# Shaping a nanobody against an AraC family ligand binding domain

The target is an AraC family ligand binding domain-containing protein from Bacillota.

Target sequence: MEDAYVLQLRNRNFSDFYLCFCGYAKCEPLHNFGPAVRPNYLIHLILEGKGKYIVDNNRYELEAGQGFLIEPEIQTFYEADKENPWTYLWIGFAGTRAKEYLEEIGLGNGRKTFCCSHLPELKLMLVNILKRNTYSLENEFLRQSFLYSLVP

Starting nanobody, numbered sequentially rather than by an antibody scheme: QVQLVESGGGLVQAGGSLRLSCAASGYTFSIYNVGWFRQAPGKEREGVAAMSRSNGLTLYADSVKGRFTISRDKGKNTVYLQMDSLKPEDTATYYCAALYLDSSDEFKVQWGQGTQVTVSS

A model of the two together, with the target as the first chain:
Amino acid sequence: MEDAYVLQLRNRNFSDFYLCFCGYAKCEPLHNFGPAVRPNYLIHLILEGKGKYIVDNNRYELEAGQGFLIEPEIQTFYEADKENPWTYLWIGFAGTRAKEYLEEIGLGNGRKTFCCSHLPELKLMLVNILKRNTYSLENEFLRQSFLYSLVP
Amino acid sequence: QVQLVESGGGLVQAGGSLRLSCAASGYTFSIYNVGWFRQAPGKEREGVAAMSRSNGLTLYADSVKGRFTISRDKGKNTVYLQMDSLKPEDTATYYCAALYLDSSDEFKVQWGQGTQVTVSS
Repeated sequence: MEDAYVLQLRNRNFSDFYLCFCGYAKCEPLHNFGPAVRPNYLIHLILEGKGKYIVDNNRYELEAGQGFLIEPEIQTFYEADKENPWTYLWIGFAGTRAKEYLEEIGLGNGRKTFCCSHLPELKLMLVNILKRNTYSLENEFLRQSFLYSLVP
Repeated sequence: QVQLVESGGGLVQAGGSLRLSCAASGYTFSIYNVGWFRQAPGKEREGVAAMSRSNGLTLYADSVKGRFTISRDKGKNTVYLQMDSLKPEDTATYYCAALYLDSSDEFKVQWGQGTQVTVSS
């Protein structure tokens, strides 16, 4: 079980690179997801604690300040640590240029994890986004700005 | 706290070009993104293009890709919208908008007053 805040979104006018959903969760010990596949890209950013991520028969042990990439149609599994379970945020996105932008931050083509030096800024933006669960042009501008802030 | 001034609108024939400018002043270091929006009579205001201040990445609405280009003048806090191959359906009031972080750690949007673009056939 996790204590989570979740936002689901509808794309209006942008096919290149758009936010589908995002969330924040403080995970209980051994909270896990998968093995599973998804139709979208998903990035998790670890704020506190640690856990493991399994993709392509590789095991990654990850901690605060790191993140991991889930790609469309690729089976993944992840699990919070028993003793120091992670708190993370997640960012689901799609678009015809999503792969290109991921490559600009060094993700994809075999690389599934990364370090994020601007994590406090991203957390601040996400908290603002999660407070705003209605559609408006201003909220949409914030959400798209958040997505583009993934690229340092 | 943040002020935006648009300029460059006008009347142009179809196929022509215009360049809009948005000059930001005031508490500009709190700005995260600048974008262009437009509103045609009887329609909802819609996003046209945006640029992240930190990394310069750009976003375009599907209807303007390949025709419009957003750019910036880093030293003057000015963002531009180059509009080429204009069509009558591009006729609208164009607004500059800035996403900024206020003193209460809340993200807010500041709007400019708008500039009219009219594309005649």

Every structure and outcome here reflects how a prediction model sees the interface, and none comes from an experiment.

## 1. p.Leu99Phe

The first mutant carries p.Leu99Phe in the binder's CDR3 loop, and predicted affinity decreases sharply. In the starting design, Leu99 rests against the target's Phe141 and Leu142. With phenylalanine there, the binder cannot be placed reliably. Both side chains are hydrophobic, so the likely problem is the ring's size or shape. The starting design remains the incumbent, the best so far.

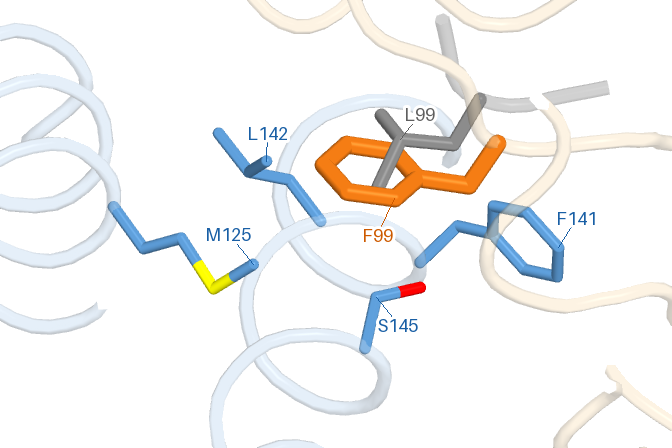
Binder p.Leu99Phe beside target Phe141 and Leu142, with the old side chain gray, the new one orange and target residues blue. The close-ups each come from a single predicted structure, whose polar contacts are dashed; the text counts only contacts that most of the models share.

## 2. p.Leu57Tyr, p.Leu59Thr, p.Ala98Tyr and p.Phe107Leu

Combining p.Leu57Tyr and p.Leu59Thr in CDR2 with p.Ala98Tyr and p.Phe107Leu in CDR3 is predicted to impair binding severely. In the incumbent, both leucines lean on target Tyr148, Ala98 grazes target Phe141, and Phe107 sits among the target's Leu124, Met125, Asn128 and Leu142. The mutant yields no trustworthy complex, and no single substitution can be blamed.

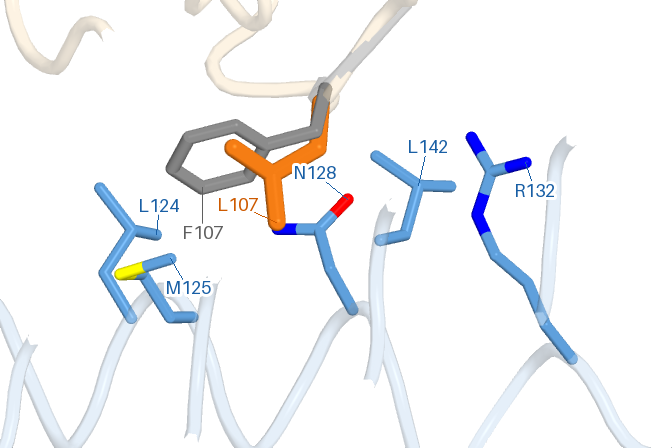
Binder p.Phe107Leu with target Leu124, Met125, Asn128 and Leu142.

## 3. p.Phe107Gly

With p.Phe107Gly alone, predicted affinity decreases steeply. Binder Phe107 supplies both a ring for packing and backbone hydrogen bonds to target Asn128 and Arg132. Glycine removes the ring and may loosen that backbone, which could explain why no convincing binding mode emerges.

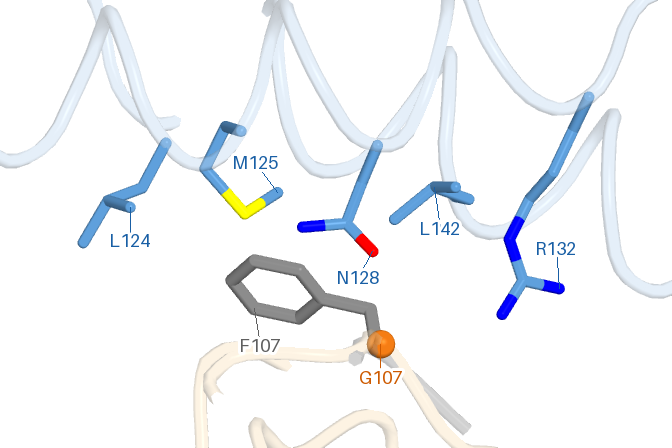
Binder p.Phe107Gly among target Leu124, Met125, Asn128 and Arg132.

## 4. p.Ser52Ile

The CDR2 substitution p.Ser52Ile is predicted to improve binding. Serine makes no lasting contact, whereas isoleucine reaches Ser145 and Tyr148 on a target helix. Its branched hydrocarbon side chain probably covers surface that the small, polar serine leaves unused. This mutant becomes the incumbent.

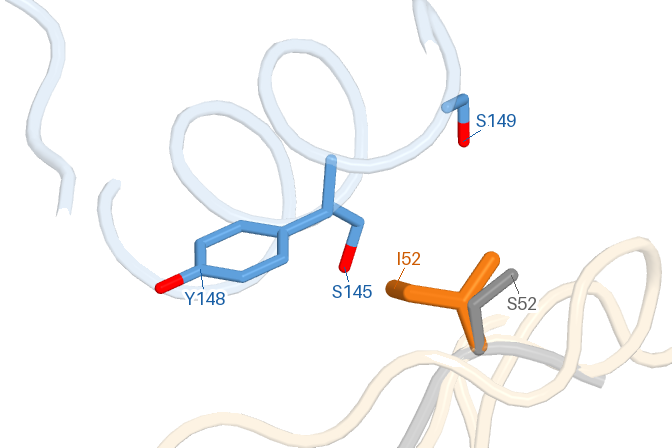
Binder p.Ser52Ile beside target Ser145, Tyr148 and Ser149.

## 5. p.Asn33Ala

Predicted affinity increases with p.Asn33Ala in CDR1. Asparagine touches target Phe141 and hydrogen bonds to target Ser145, while alanine keeps only the Phe141 contact. The contacts alone do not explain the gain, but one hydrogen bond may not repay the cost of stripping water from an amide. Ala33 joins Ile52 in the incumbent.

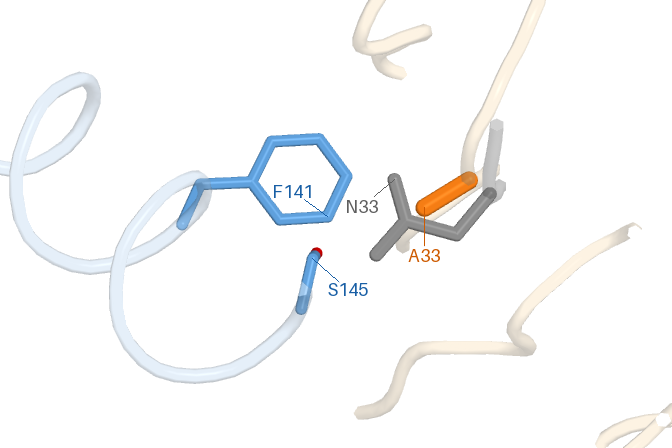
Binder p.Asn33Ala with target Phe141 and Ser145.

## 6. p.Val109Thr

In CDR3, p.Val109Thr leaves predicted affinity essentially unchanged. Threonine has nearly the shape of valine and lies against the same target residues, Glu138 and Phe141. This partly polar spot seems to accept a hydroxyl without rewarding it, so the incumbent keeps valine.

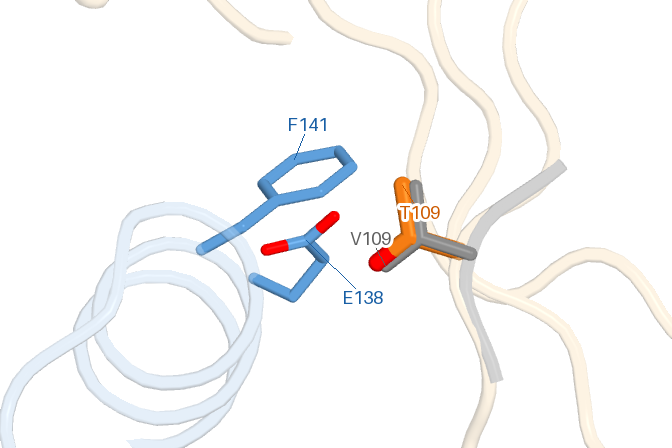
Binder p.Val109Thr next to target Glu138 and Phe141.

## 7. p.Phe107Arg

Introducing p.Phe107Arg is predicted to impair binding greatly. The ring that meets target Leu124, Met125 and Leu142 gives way to a flexible, charged side chain, and the binder's placement becomes uncertain. Taken with the glycine mutant, this suggests that the patch needs hydrophobic bulk, since size alone does not suffice.

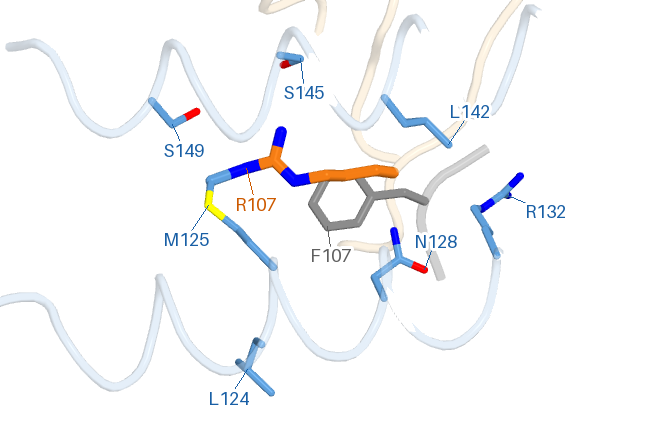
Binder p.Phe107Arg among target Leu124, Met125, Arg132 and Leu142.

## 8. p.Asn55Asp

Predicted affinity decreases sharply with p.Asn55Asp in CDR2. Asparagine hydrogen bonds to the backbone of target Tyr148 and Val151, but aspartate holds no stable contact. A likely reason is that an amide can donate hydrogen bonds to backbone carbonyls and a carboxylate cannot. Binder Leu57 also loses target Tyr101 and Tyr148, and a new contact between binder Tyr32 and target Met125 does not compensate.

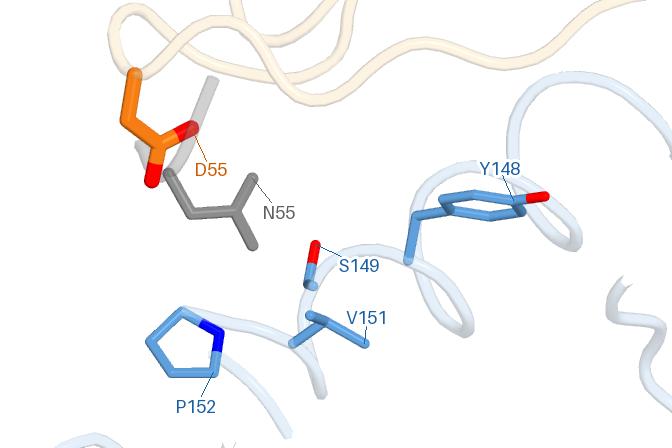
Binder p.Asn55Asp near target Tyr148, Val151 and Pro152.

## 9. p.Val34Gln, p.Ile52Met, p.Asn55Val and p.Leu59Phe

This mutant combines p.Val34Gln in CDR1 with p.Ile52Met, p.Asn55Val and p.Leu59Phe in CDR2, and is predicted to impair binding heavily. Binder positions 34, 52 and 59 keep their partners. Val55 meets target Pro152 but cannot make asparagine's hydrogen bonds, while binder Leu57 and Ala61 lose target Tyr101 and Phe14, respectively. The missing amide is a plausible contributor, though its effect is not isolated here.

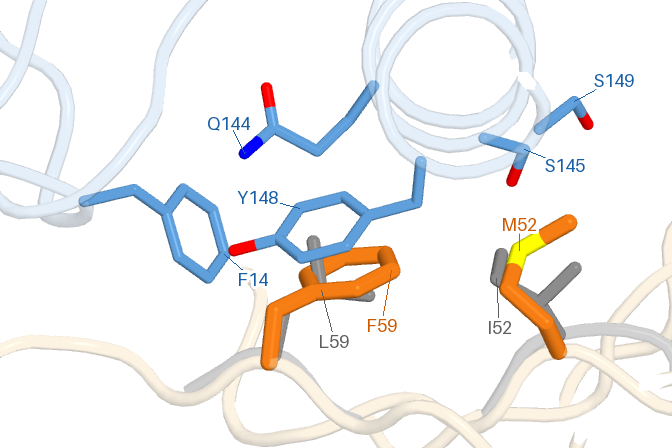
Binder p.Leu59Phe and p.Ile52Met with target Phe14, Gln144, Ser145 and Tyr148.

## 10. p.Tyr32Glu

With p.Tyr32Glu in CDR1, predicted affinity holds about level. The incumbent's tyrosine only brushes target Met125, and glutamate finds no regular partner. There appears to be little to lose at this peripheral position, and the substitution is not kept.

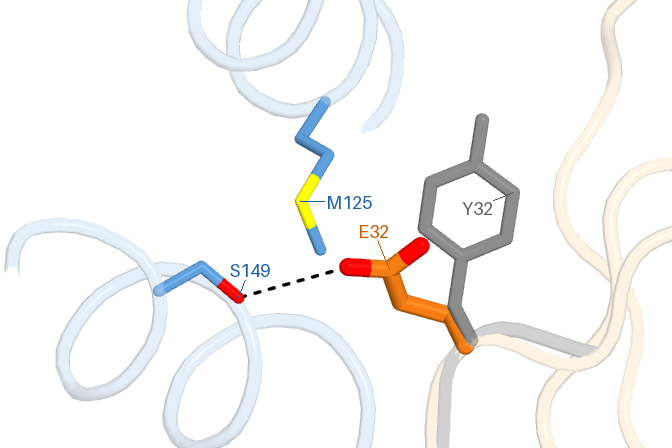
Binder p.Tyr32Glu with target Met125 and Ser149.

## 11. p.Leu99Phe

Made in the incumbent carrying Ala33 and Ile52, p.Leu99Phe is again predicted to impair binding severely. The ring keeps target Leu142 but trades Phe141 for Ser145. Although some contacts form elsewhere, binder Ala33 loses target Phe141, and the binder's framework residues Phe37 and Arg45 lose target Leu137. The extra bulk seems to shift the nanobody along this helix.

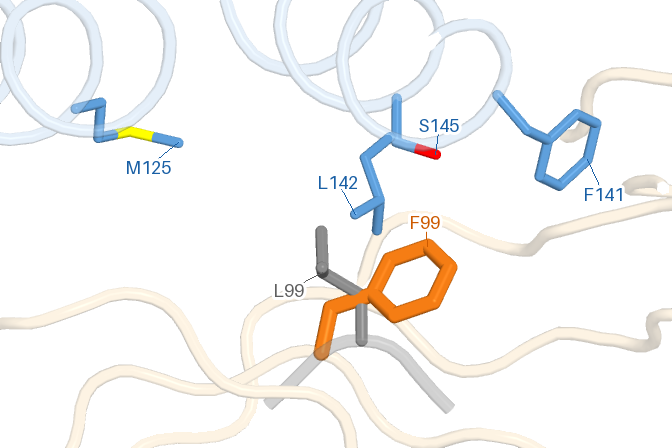
Binder p.Leu99Phe among target Met125, Phe141, Leu142 and Ser145.

## 12. p.Ile52Ser

On reverting to serine with p.Ile52Ser, predicted affinity decreases greatly. Packing against target Ser145 and Tyr148 disappears, supporting the reading of mutant 4. The loss is larger than the original gain, perhaps because binder position 33, now alanine, no longer offers its own link to target Ser145.

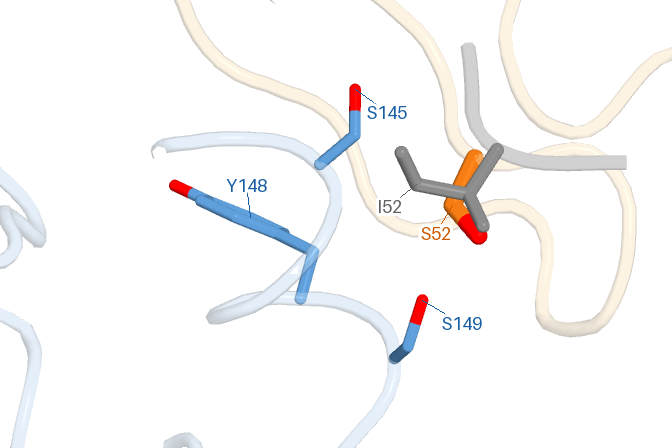
Binder p.Ile52Ser beside target Ser145, Tyr148 and Ser149.

## 13. p.Phe29Ser, p.Tyr32Lys, p.Leu59Tyr and p.Glu106Asp

Together, p.Phe29Ser and p.Tyr32Lys in CDR1, p.Leu59Tyr in CDR2 and p.Glu106Asp in CDR3 are predicted to improve binding. Binder Asp106 forms a salt bridge with target Lys131, where glutamate only skimmed target Asn128 and Arg132. Binder Tyr59 presents an aromatic ring to leucine's former target partners, Phe14, Gln144 and Tyr148.

Binder position 29 still has no persistent contact, Lys32 just reaches target Glu121, and Ala61 loses target Phe14. The salt bridge and the ring are both plausible sources of the gain, but neither is tested alone. All four substitutions enter the incumbent.

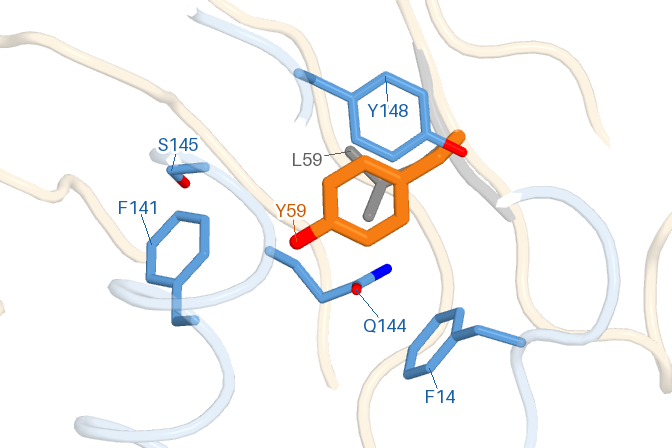
Binder p.Leu59Tyr with target Phe14, Gln144 and Tyr148.

## 14. p.Asn55Asp

When p.Asn55Asp is made in the new incumbent, predicted affinity decreases. The hydrogen bonds to the target backbone vanish again, leaving only glancing contact with target Tyr148, Val151 and Pro152. The penalty is milder than in mutant 8, but it points to the same need for a hydrogen bond donor.

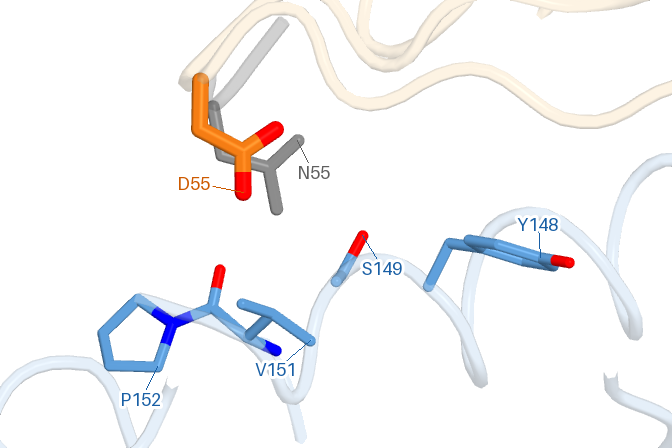
Binder p.Asn55Asp alongside target Tyr148, Val151 and Pro152.

## 15. p.Ala97Gly

The CDR3 substitution p.Ala97Gly makes no appreciable difference to predicted affinity. Alanine and glycine both sit at the fringe of target Phe141, so the methyl group apparently adds little. The incumbent stands.

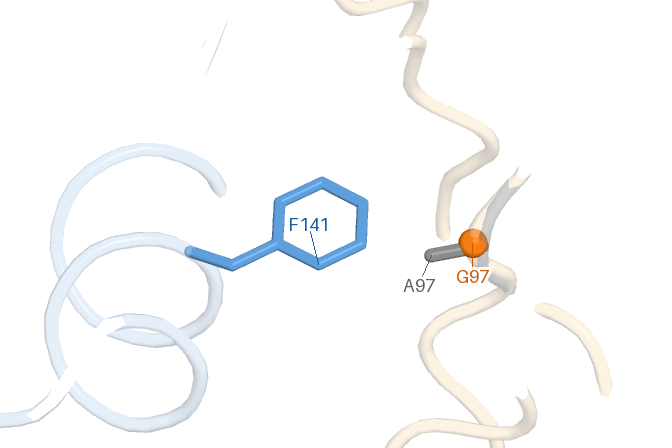
Binder p.Ala97Gly near target Phe141.

## 16. p.Leu99Ala

Predicted affinity stays about the same with p.Leu99Ala. Alanine retains target Phe141 and gives up Leu142, which binder Val109 picks up. Binder Lys32 gains packing with target Glu121 and Met125, while binder Ile52 and Asp62 shed some contacts. The interface seems able to adjust to a smaller residue here far more easily than to phenylalanine. The incumbent keeps leucine.

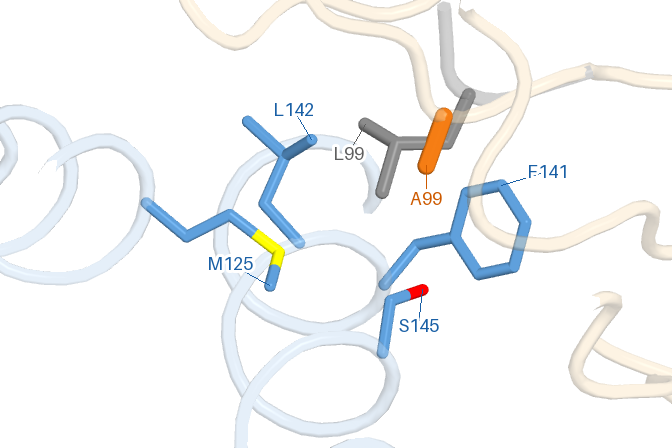
Binder p.Leu99Ala with target Met125, Phe141 and Leu142.

## 17. p.Tyr59Asp

In CDR2, p.Tyr59Asp is predicted to impair binding drastically. Aspartate still touches target Tyr148 and even hydrogen bonds to it, but loses the target's Phe14 and Gln144 and brings a negative charge close to its Asp16. Binder Asp62 also loses hydrogen bonds to the backbone of target Asn13 and Ser15. Lost packing and repulsion probably outweigh the new bond.

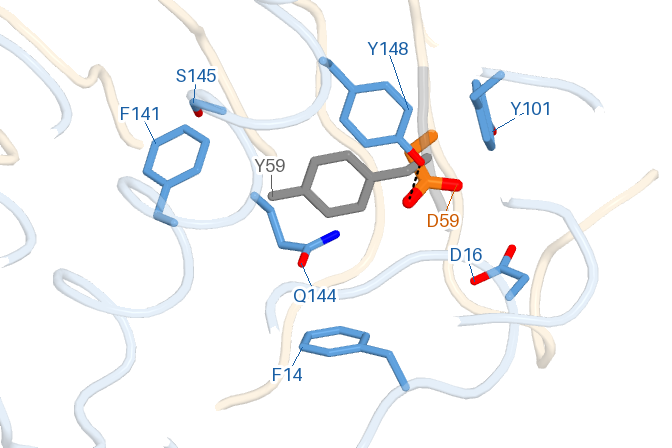
Binder p.Tyr59Asp among target Phe14, Asp16, Gln144 and Tyr148.

## 18. p.Asn55Ile, p.Leu99Met, p.Phe107Gln and p.Val109Met

With p.Asn55Ile in CDR2 and p.Leu99Met, p.Phe107Gln and p.Val109Met in CDR3, predicted affinity decreases steeply. No dependable complex is modelled, so the new contacts are unknown. The binder loses its Asn55 amide and Phe107 ring, and two side chains facing target Phe141 change as well. Earlier mutants make the first two losses likely suspects, without settling their shares.

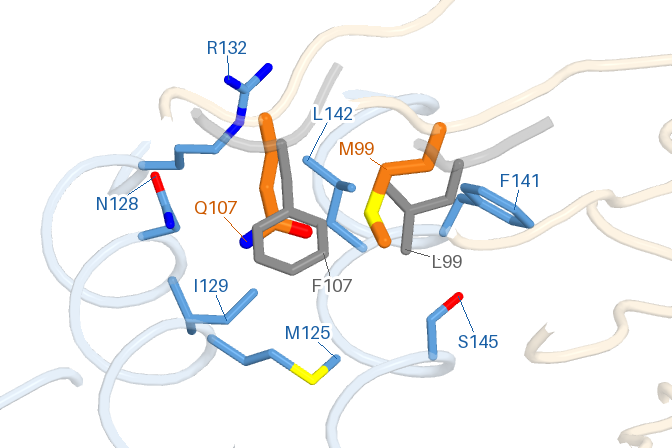
Binder p.Phe107Gln and p.Leu99Met with target Met125, Asn128, Phe141 and Leu142.

## The resulting design

The best design overall is mutant 13, which carries p.Phe29Ser, p.Tyr32Lys, p.Asn33Ala, p.Ser52Ile, p.Leu59Tyr and p.Glu106Asp. Relative to the start, its predicted affinity increases greatly, and its interface is modelled with confidence.

Final sequence: QVQLVESGGGLVQAGGSLRLSCAASGYTSSIKAVGWFRQAPGKEREGVAAMIRSNGLTYYADSVKGRFTISRDKGKNTVYLQMDSLKPEDTATYYCAALYLDSSDDFKVQWGQGTQVTVSS

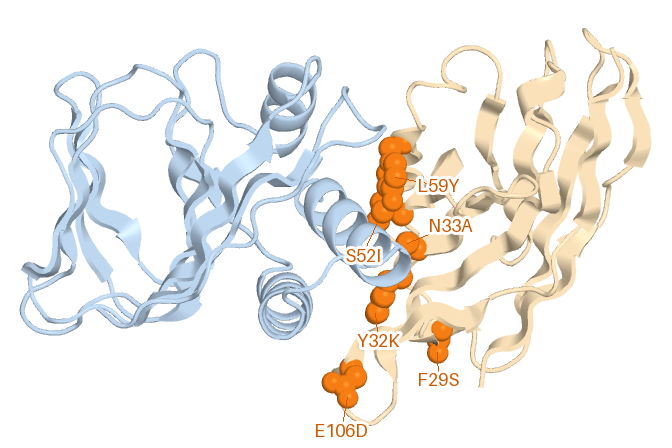
The whole final complex, with the target pale blue, the binder pale orange and side chains that differ from the start as orange spheres.

## What this target wants from a binder

The predictions favor largely hydrophobic coverage of the target's helical surface from Leu137 to Tyr148. Binder Phe37, Ala33, Leu99 and Val109 gather around target Phe141, while binder Ile52, Leu57 and Tyr59 surround target Tyr148. Isoleucine is preferred to serine at binder position 52, and alanine to asparagine at 33. Binder Phe107 covers the neighboring patch at target Leu124, Met125 and Leu142, and every mutant lacking that ring fares far worse.

Among polar contacts, the predictions most clearly favor binder Asn55, whose amide bonds to the target backbone. The binder's framework contributes too, with Asp62 and Lys65 holding the target loop from Asn13 to Asp16. Binder Asp106 pairs with target Lys131, although it, like Tyr59, earns its place only as part of a group.

On the binder, the predictions argue against phenylalanine at 99, aspartate at 55 or 59, and glycine or arginine at 107. They leave more freedom at 32, 97 and 109, and allow a smaller side chain at 99.